The target is an HTH LuxR-type domain-containing protein, named for a helix-turn-helix fold that usually binds DNA. The sequence used here may be just one domain of it.

Target sequence: MNMQTTIRQCPLDTTDKEIIKMLAEGRSRKDIAFQRHVSESAICQRIQSASKMLRIPRKDAALVAVAFRNGWLS

Our starting point is a 94-residue minibinder: NMAAALLAAANPGLNPEDDPPEELIQLISILIDAFTEMRERMKDKKMKKKLQKAITKLTKHKKKLKKKAIKLVMKQGKSPDSRGVKALFAVLAQ

This is the structural model for those sequences.
């Protein structure tokens, strides 16, 4: 049994990873947008692009879960 | 902390009337894998129990969605060349 998460090279840029870390803390897209001084639409577009790149559903939970499993949130 | 946040976020994202079954099945599979790994790493017995309950509930929901997806294919006349049907079978094979 492989108990370790296999770290895959992350296709996401630093900004996307910061957004995902805030999602993992339970922050809403609106709160993230406010803190980063951007529109909520800009956050949504980044999440949509990241989800499309990873070929996963456009859900915050899916993005956080995949990032966790690949070791991108450490 | 992340486990609690993800557990809370997972409940709103599982509304079957808003999403196609294949997308929900993929989401549930992703969550099951993540919660399983979190449970293996978790030392807090109360959180491990919460994670196991979530895994059990998600597994049960996934089975229901697979049955629903099969019924929808049979109702639609079983066109094997439909792009939506092919995507559905790929998800069901997971």
């Amino acid at each position: 049994m492989n108990m370790q998460t296999t770290i895959r090279q992350c296709p996401l840029d630093t900004t996307d990873k910061e957004i995902i870390k805030m999602l993992a803390e339970g922050r809403s897209r609106k709160d993230i947008a406010f803190q980063r001084h951007v529109s909520e639409s800009a956050i949504c577009q980044r999440i949509q692009s990241a989800s499309k790149m990873l070929r996963i559903p456009r859900k915050d939970a899916a993005l956080v879960a995949v990032a966790f499993r690949n070791g991108w949130l450490s | 902390n992340m486990a609690a946040a993800l557990l809370a976020a997972a409940n709103p994202g599982l509304n079957p009337e808003d999403d196609p079954p294949e997308e929900l099945i993929q989401l549930i599979s992703i969550l099951i894998d993540a919660f399983t790994e979190m449970r293996e790493r978790m030392k807090d017995k109360k959180m491990k129990k919460k994670l196991q309950k979530a895994i059990t509930k998600l597994t049960k929901h996934k089975k229901k969605l697979k049955k629903k997806a099969i019924k929808l294919v049979m109702k639609q006349g079983k066109s094997p060349d439909s792009r939506g049907v092919k995507a559905l079978f790929a998800v069901l094979a997971q």

The site centers on a target helix where the small side chains of Ala61, Ala62, Val64 and Ala65 lead up to the larger Phe68 and Arg69. Lys59 sits in the loop just before it, and Ala24 lies on a neighboring helix. The binder covers this surface with its first two helices and the loop between them.

All structures and effects here come from computation, not from experiment. Each round mutates the parent sequence, meaning the best design so far, and is compared with it.

## Round 1: M2I and P16N

Following M2I and P16N, the complex is predicted to show improved binding. In the binder's first helix, Met2 touches the target's Ala24, Val64, Phe68 and Leu73, and the shorter, branched isoleucine keeps all but Leu73. Loop residue Pro16 has no stable contact, while its asparagine replacement grazes target Lys59. The binder's Arg41 also settles against Phe68. Neither mutation can take the credit alone, and both enter the parent sequence.

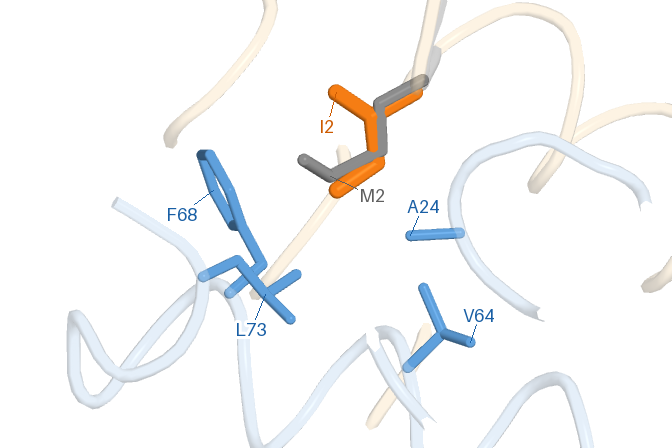
M2I beside target Ala24, Val64, Phe68 and Leu73, with the old side chain in gray, the new one in orange and target residues in blue. In every panel, a dashed line is a polar contact in that particular model; the text goes by what most predictions agree on, which may be fewer bonds.

## Round 2: A9L

For A9L, the computed effect on binding is favorable. Ala9, in the first helix, only just reaches target Ala61, whereas leucine lies against Asp60, Ala61 and Val64. The larger hydrophobic side chain probably fills space that alanine leaves empty. The binder's Ala5 also meets target Ala24, though Arg41 slips off Phe68. A9L carries forward.

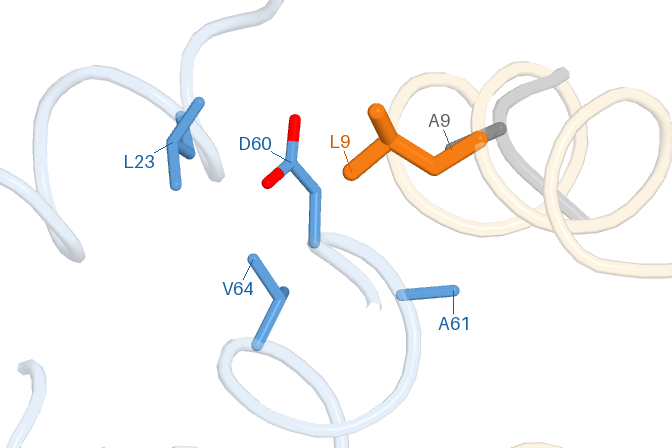
A9L with target Leu23, Asp60, Ala61 and Val64.

## Round 3: D19R

D19R is predicted to weaken binding sharply. Asp19, in the binder's loop, forms a salt bridge with target Lys59, and with arginine there the binder can no longer be placed reliably. Trading an attraction for a pair of positive charges is the likely cause. Asp19 stays.

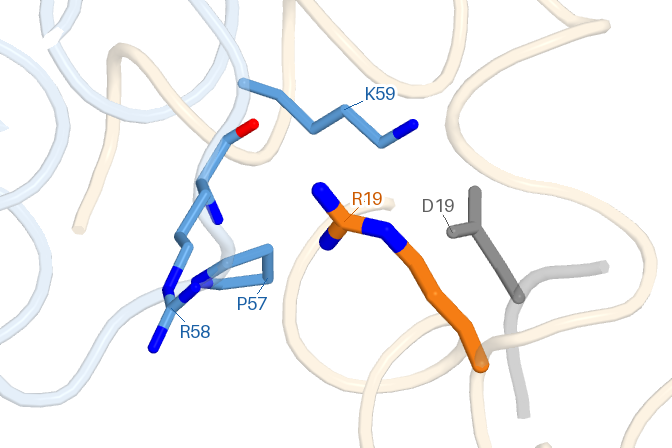
D19R overlaid on the parent's pose, with target Pro57, Arg58 and Lys59.

## Round 4: E37D and R41Q

Following E37D and R41Q, modelled binding is essentially unchanged. Glu37, in the second helix, rests on target Phe68 and forms a salt bridge with Arg69. The shorter aspartate gives up the ring but keeps the bridge, while position 41 merely brushes Phe68 as either arginine or glutamine. The charge pair may matter more than Glu37's packing. Neither mutation is kept.

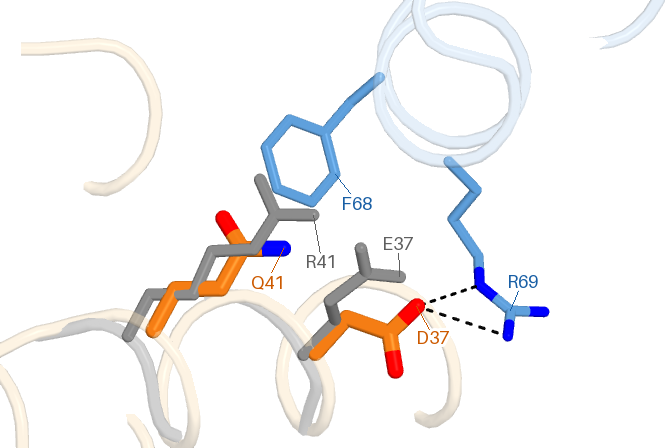
E37D and R41Q with target Phe68 and Arg69.

## Round 5: M38K

The predicted effect of M38K is strongly unfavorable. Met38, in the second helix, lies against target Phe68, and the lysine variant has no dependable binding pose. Lysine is similarly long and flexible, but its charged tip is probably costly to bury beside an aromatic ring. The parent sequence keeps Met38.

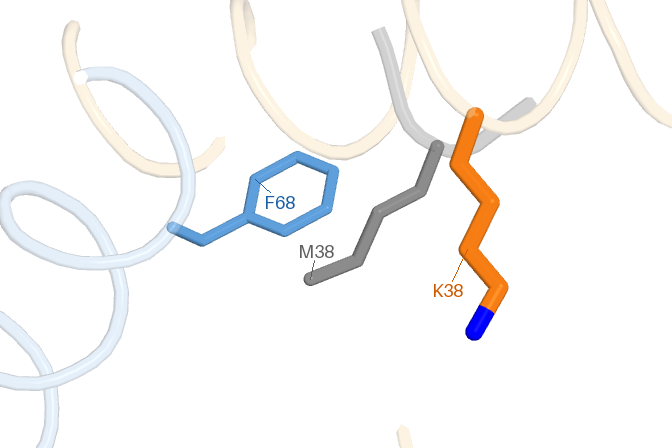
M38K overlaid on the parent's pose, with target Phe68.

## Round 6: N11A

N11A leaves predicted binding about where it was. Position 11 is in the first helix, but neither asparagine nor alanine makes lasting contact with the target, so the interface has little to gain or lose. The mutation is dropped.

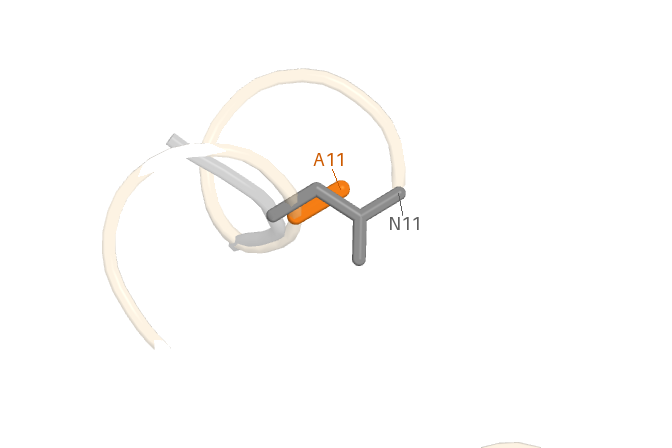
N11A, with no target residue close enough to draw.

## Round 7: V91A

Following V91A, the complex shows little change in computed binding. This position lies in the binder's fourth helix and does not engage the target with either side chain. Val91 remains.

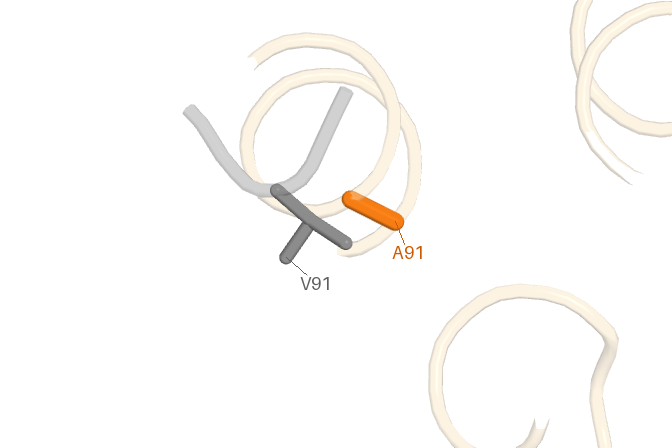
V91A, with no target residue in range.

## Round 8: L6H

For L6H, the predicted effect is a large loss of binding. Leu6, in the first helix, nestles against target Ala61, Val64 and Ala65, and histidine holds none of these contacts. The neighbors shift too: the binder's Ile2 loses Ala24 and Val64, and Ala5 loses Ala24. New contacts from binder Ala8 to Ala24, Leu9 to Ala65 and Arg41 to Phe68 do not compensate. A flat, polar ring seems a poor fit for this hydrophobic patch, and Leu6 stays.

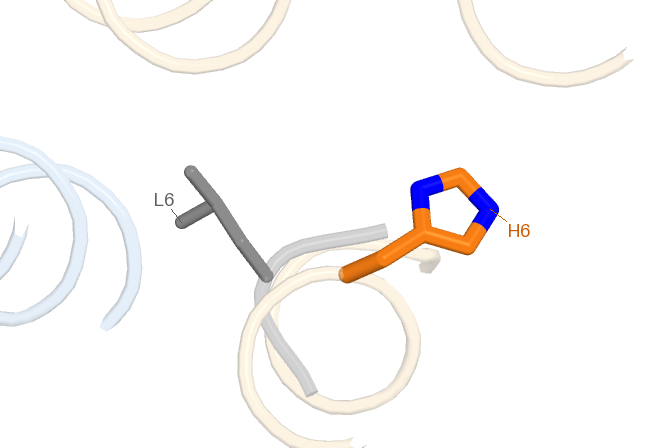
L6H, with the old binder overlaid on the new pose and no target residue near enough to show.

## Round 9: P12E

P12E is predicted to strengthen binding. Neither proline nor glutamate at this first-helix position makes steady contact with the target. Instead, the binder's Gly13 gains a backbone hydrogen bond to target Lys59, and Leu27 gains contact with Ala61. Proline constrains the backbone, so removing it may let this end of the helix settle into a better position. P12E joins the parent sequence.

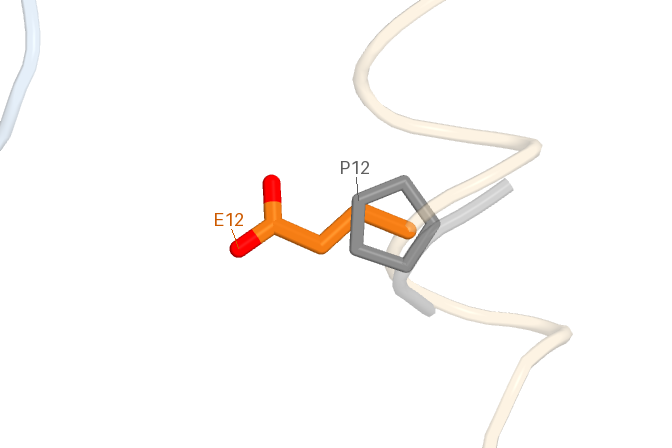
P12E, with no target residue close enough to draw.

## Round 10: N1M and A34Q

Following N1M and A34Q, modelled binding is severely impaired. At the start of the binder, Asn1 grazes target Ala24, a contact methionine lacks. In the second helix, Ala34 fits against target Ala65 and Arg69, but glutamine retains only Ala65. The binder's Ile2 and Ala5 also leave Ala24, and Glu37 leaves Phe68. Crowding at position 34 could be disturbing both helices, though N1M may contribute. Both mutations are discarded.

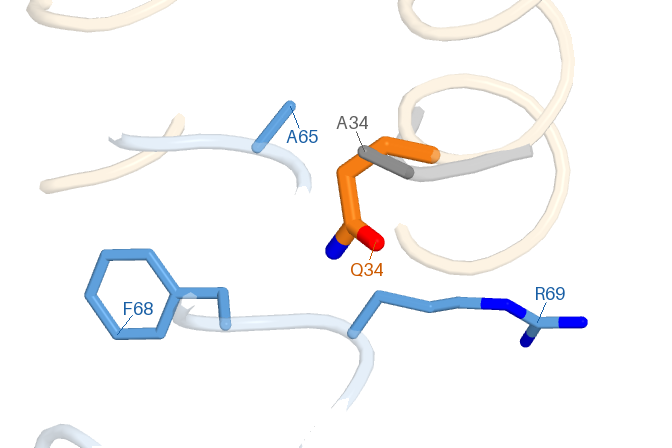
A34Q with target Ala65, Phe68 and Arg69.

## Round 11: D33E

The computed effect of D33E is roughly neutral. Asp33, in the second helix, leans on target Arg69 and forms a salt bridge with it, and glutamate does the same. There appears to be room for either acid. The parent sequence keeps Asp33.

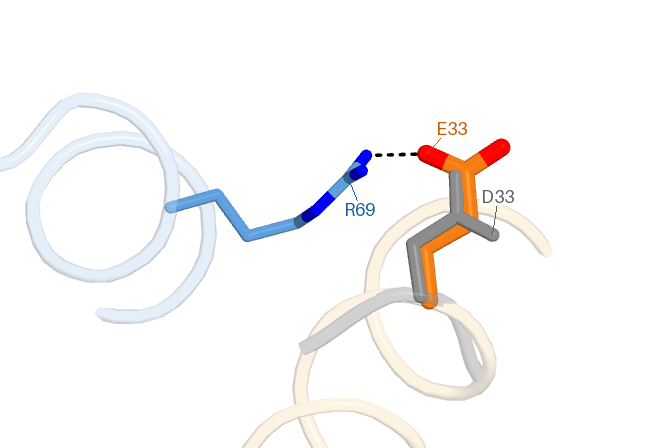
D33E with target Arg69.

## Round 12: A10L and E37I

Together, A10L and E37I weaken predicted binding. Position 10, in the first helix, only skims target Ala61 with either side chain. Isoleucine at 37 touches target Phe68 and Arg69 but cannot form glutamate's salt bridge. Binder Gly13 also loses its hydrogen bond to Lys59, Leu27 loses Ala61, and Ala34 loses Arg69. The missing charge is a plausible cause, since the Asp37 variant keeps it and holds level, but A10L could share the blame. Neither carries forward.

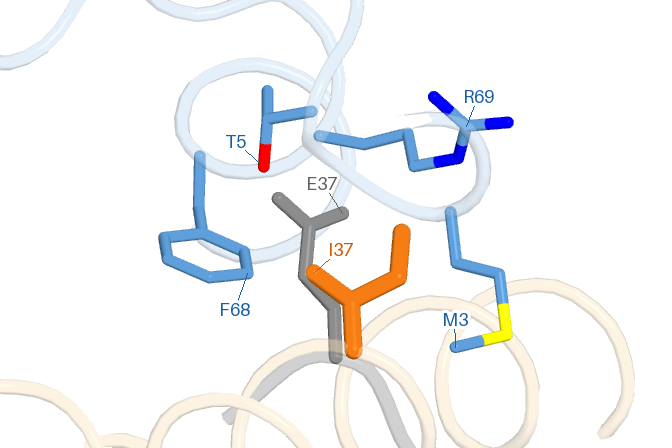
E37I with target Phe68 and Arg69, along with Met3 and Thr5.

## Round 13: L27E

Following L27E, the complex is predicted to bind less well. Leu27, in the second helix, rests on target Lys59, Ala61 and Ala62. Glutamate stays against Lys59 and adds a salt bridge to it, but loses both alanines. The new charge pair apparently cannot replace that hydrophobic packing, so Leu27 remains.

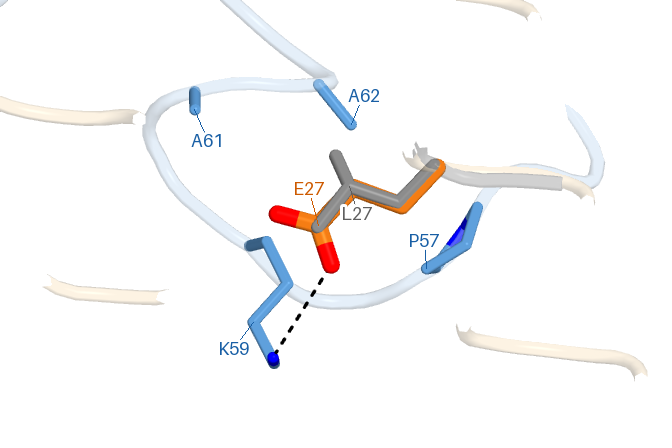
L27E with target Pro57, Lys59, Ala61 and Ala62.

## Round 14: G13D and A34W

For G13D with A34W, the modelled effect is strongly unfavorable. In place of Gly13's backbone hydrogen bond to target Lys59, aspartate lies against that lysine and hydrogen bonds to the backbone of Asp60 and Ala61. It also brings its negative charge close to Asp60's. Tryptophan at 34 adds target Phe68 to alanine's contacts with Ala65 and Arg69, yet binder Ile2 and Ala5 lose Ala24, and Ile30 loses Ala62. Repulsion, excess bulk or both may outweigh the gains, and the pair is dropped.

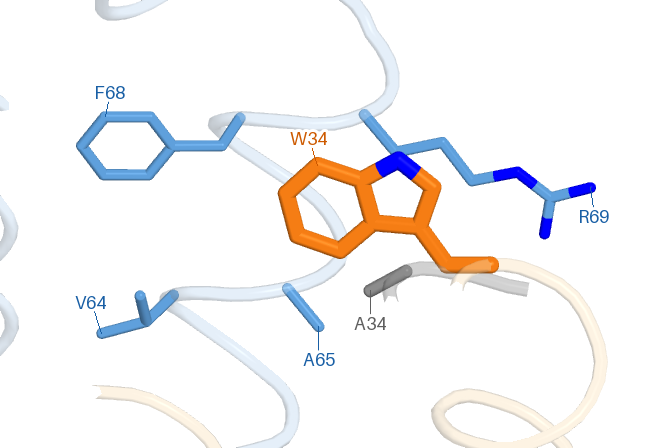
A34W with target Val64, Ala65, Phe68 and Arg69.

## Round 15: L6F

L6F is predicted to weaken binding, though less drastically than L6H does. Phenylalanine keeps leucine's contacts with target Val64 and Ala65 but misses Ala61. Binder Ile2 also loses Phe68, Ala5 loses Ala24, and Ile30 loses Val66. With both rings faring worse than leucine, shape seems to matter here as well as hydrophobicity. Leu6 stays.

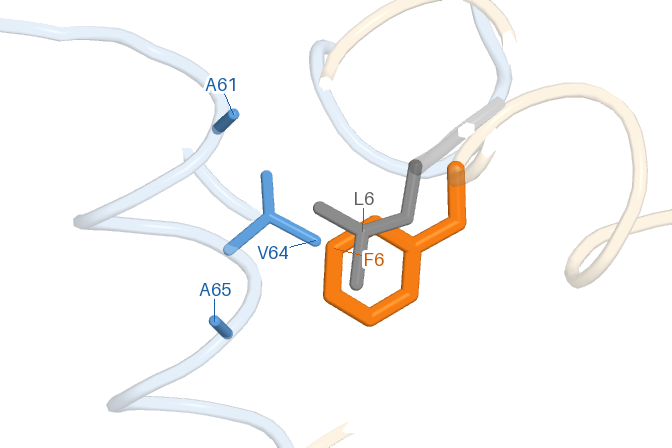
L6F with target Ala61, Val64 and Ala65.

## Round 16: V85G

Following V85G, computed binding is about the same. Glycine tends to destabilize helices, but this fourth-helix position has no stable target contact before or after the mutation. The parent sequence keeps Val85.

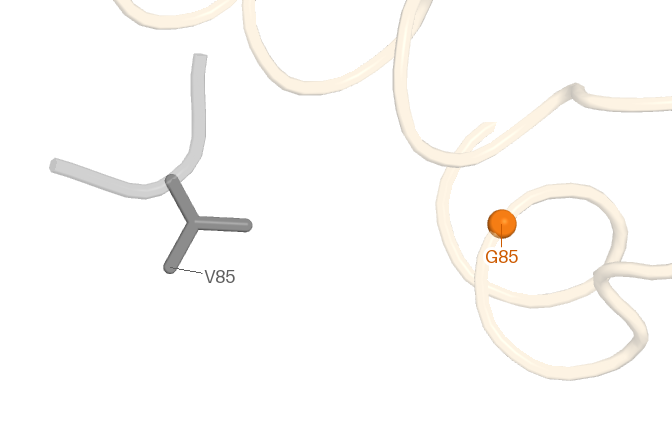
V85G, with the old binder overlaid on the new pose and no target residue in range.

## Round 17: A34N

The predicted effect of A34N is unfavorable. Asparagine stays against target Ala65 and adds a hydrogen bond to its backbone, but loses alanine's contact with Arg69. Binder Glu37 also comes off Phe68. Unlike glutamine and tryptophan, asparagine is tested here on its own, and all three results are consistent with a snug space that suits a small side chain. Ala34 stays.

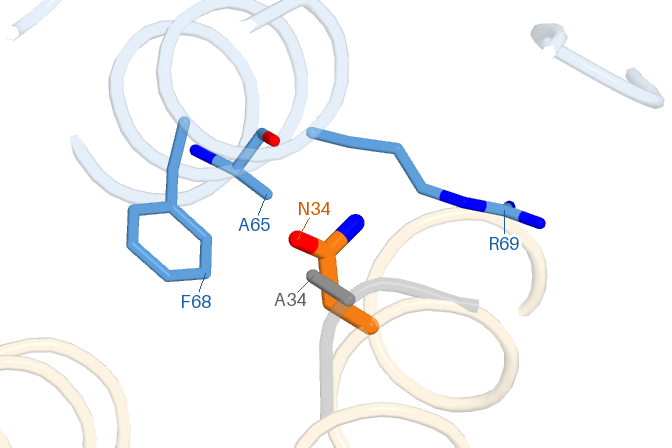
A34N with target Ala65, Phe68 and Arg69.

## What this target wants

The best design is the parent sequence from round 9, carrying M2I, A9L, P12E and P16N. It is predicted to bind far better than the starting design, and its interface is modelled with confidence.

Final sequence: NIAAALLALANEGLNNEDDPPEELIQLISILIDAFTEMRERMKDKKMKKKLQKAITKLTKHKKKLKKKAIKLVMKQGKSPDSRGVKALFAVLAQ

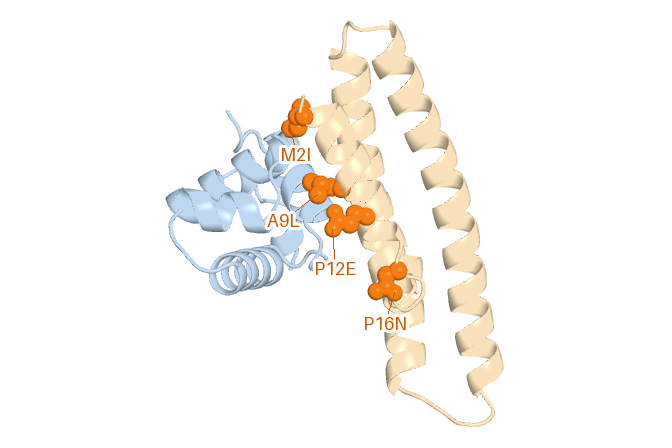
The whole final complex, with the target in pale blue, the binder in pale orange and side chains that differ from the start as orange spheres.

The predictions favor a closely fitted hydrophobic center. From the binder's first helix, Leu6 and Leu9 cover the patch around target Ala61 and Val64, while Ile2 and Ala5 reach Ala24. From the second, Leu27 and Ile30 meet the surface around target Ala62, a small Ala34 fits against Ala65, and Met38 lies on Phe68.

Around that center, they favor acids facing the target's positive charges: binder Asp19 for Lys59, and positions 33 and 37 for Arg69, where aspartate and glutamate both appear acceptable. Glutamate is also preferred to proline at binder position 12, apparently by helping Gly13's backbone reach Lys59. Binder positions 11, 85 and 91 make no steady target contact and tolerate the smaller residues tried.

The changes to avoid are a ring at binder position 6, a positive charge at 19 or 38, an acid at 27 and, most likely, anything bulkier than alanine at 34. On this surface, a new hydrogen bond or salt bridge is not predicted to pay off when it comes at the cost of close packing.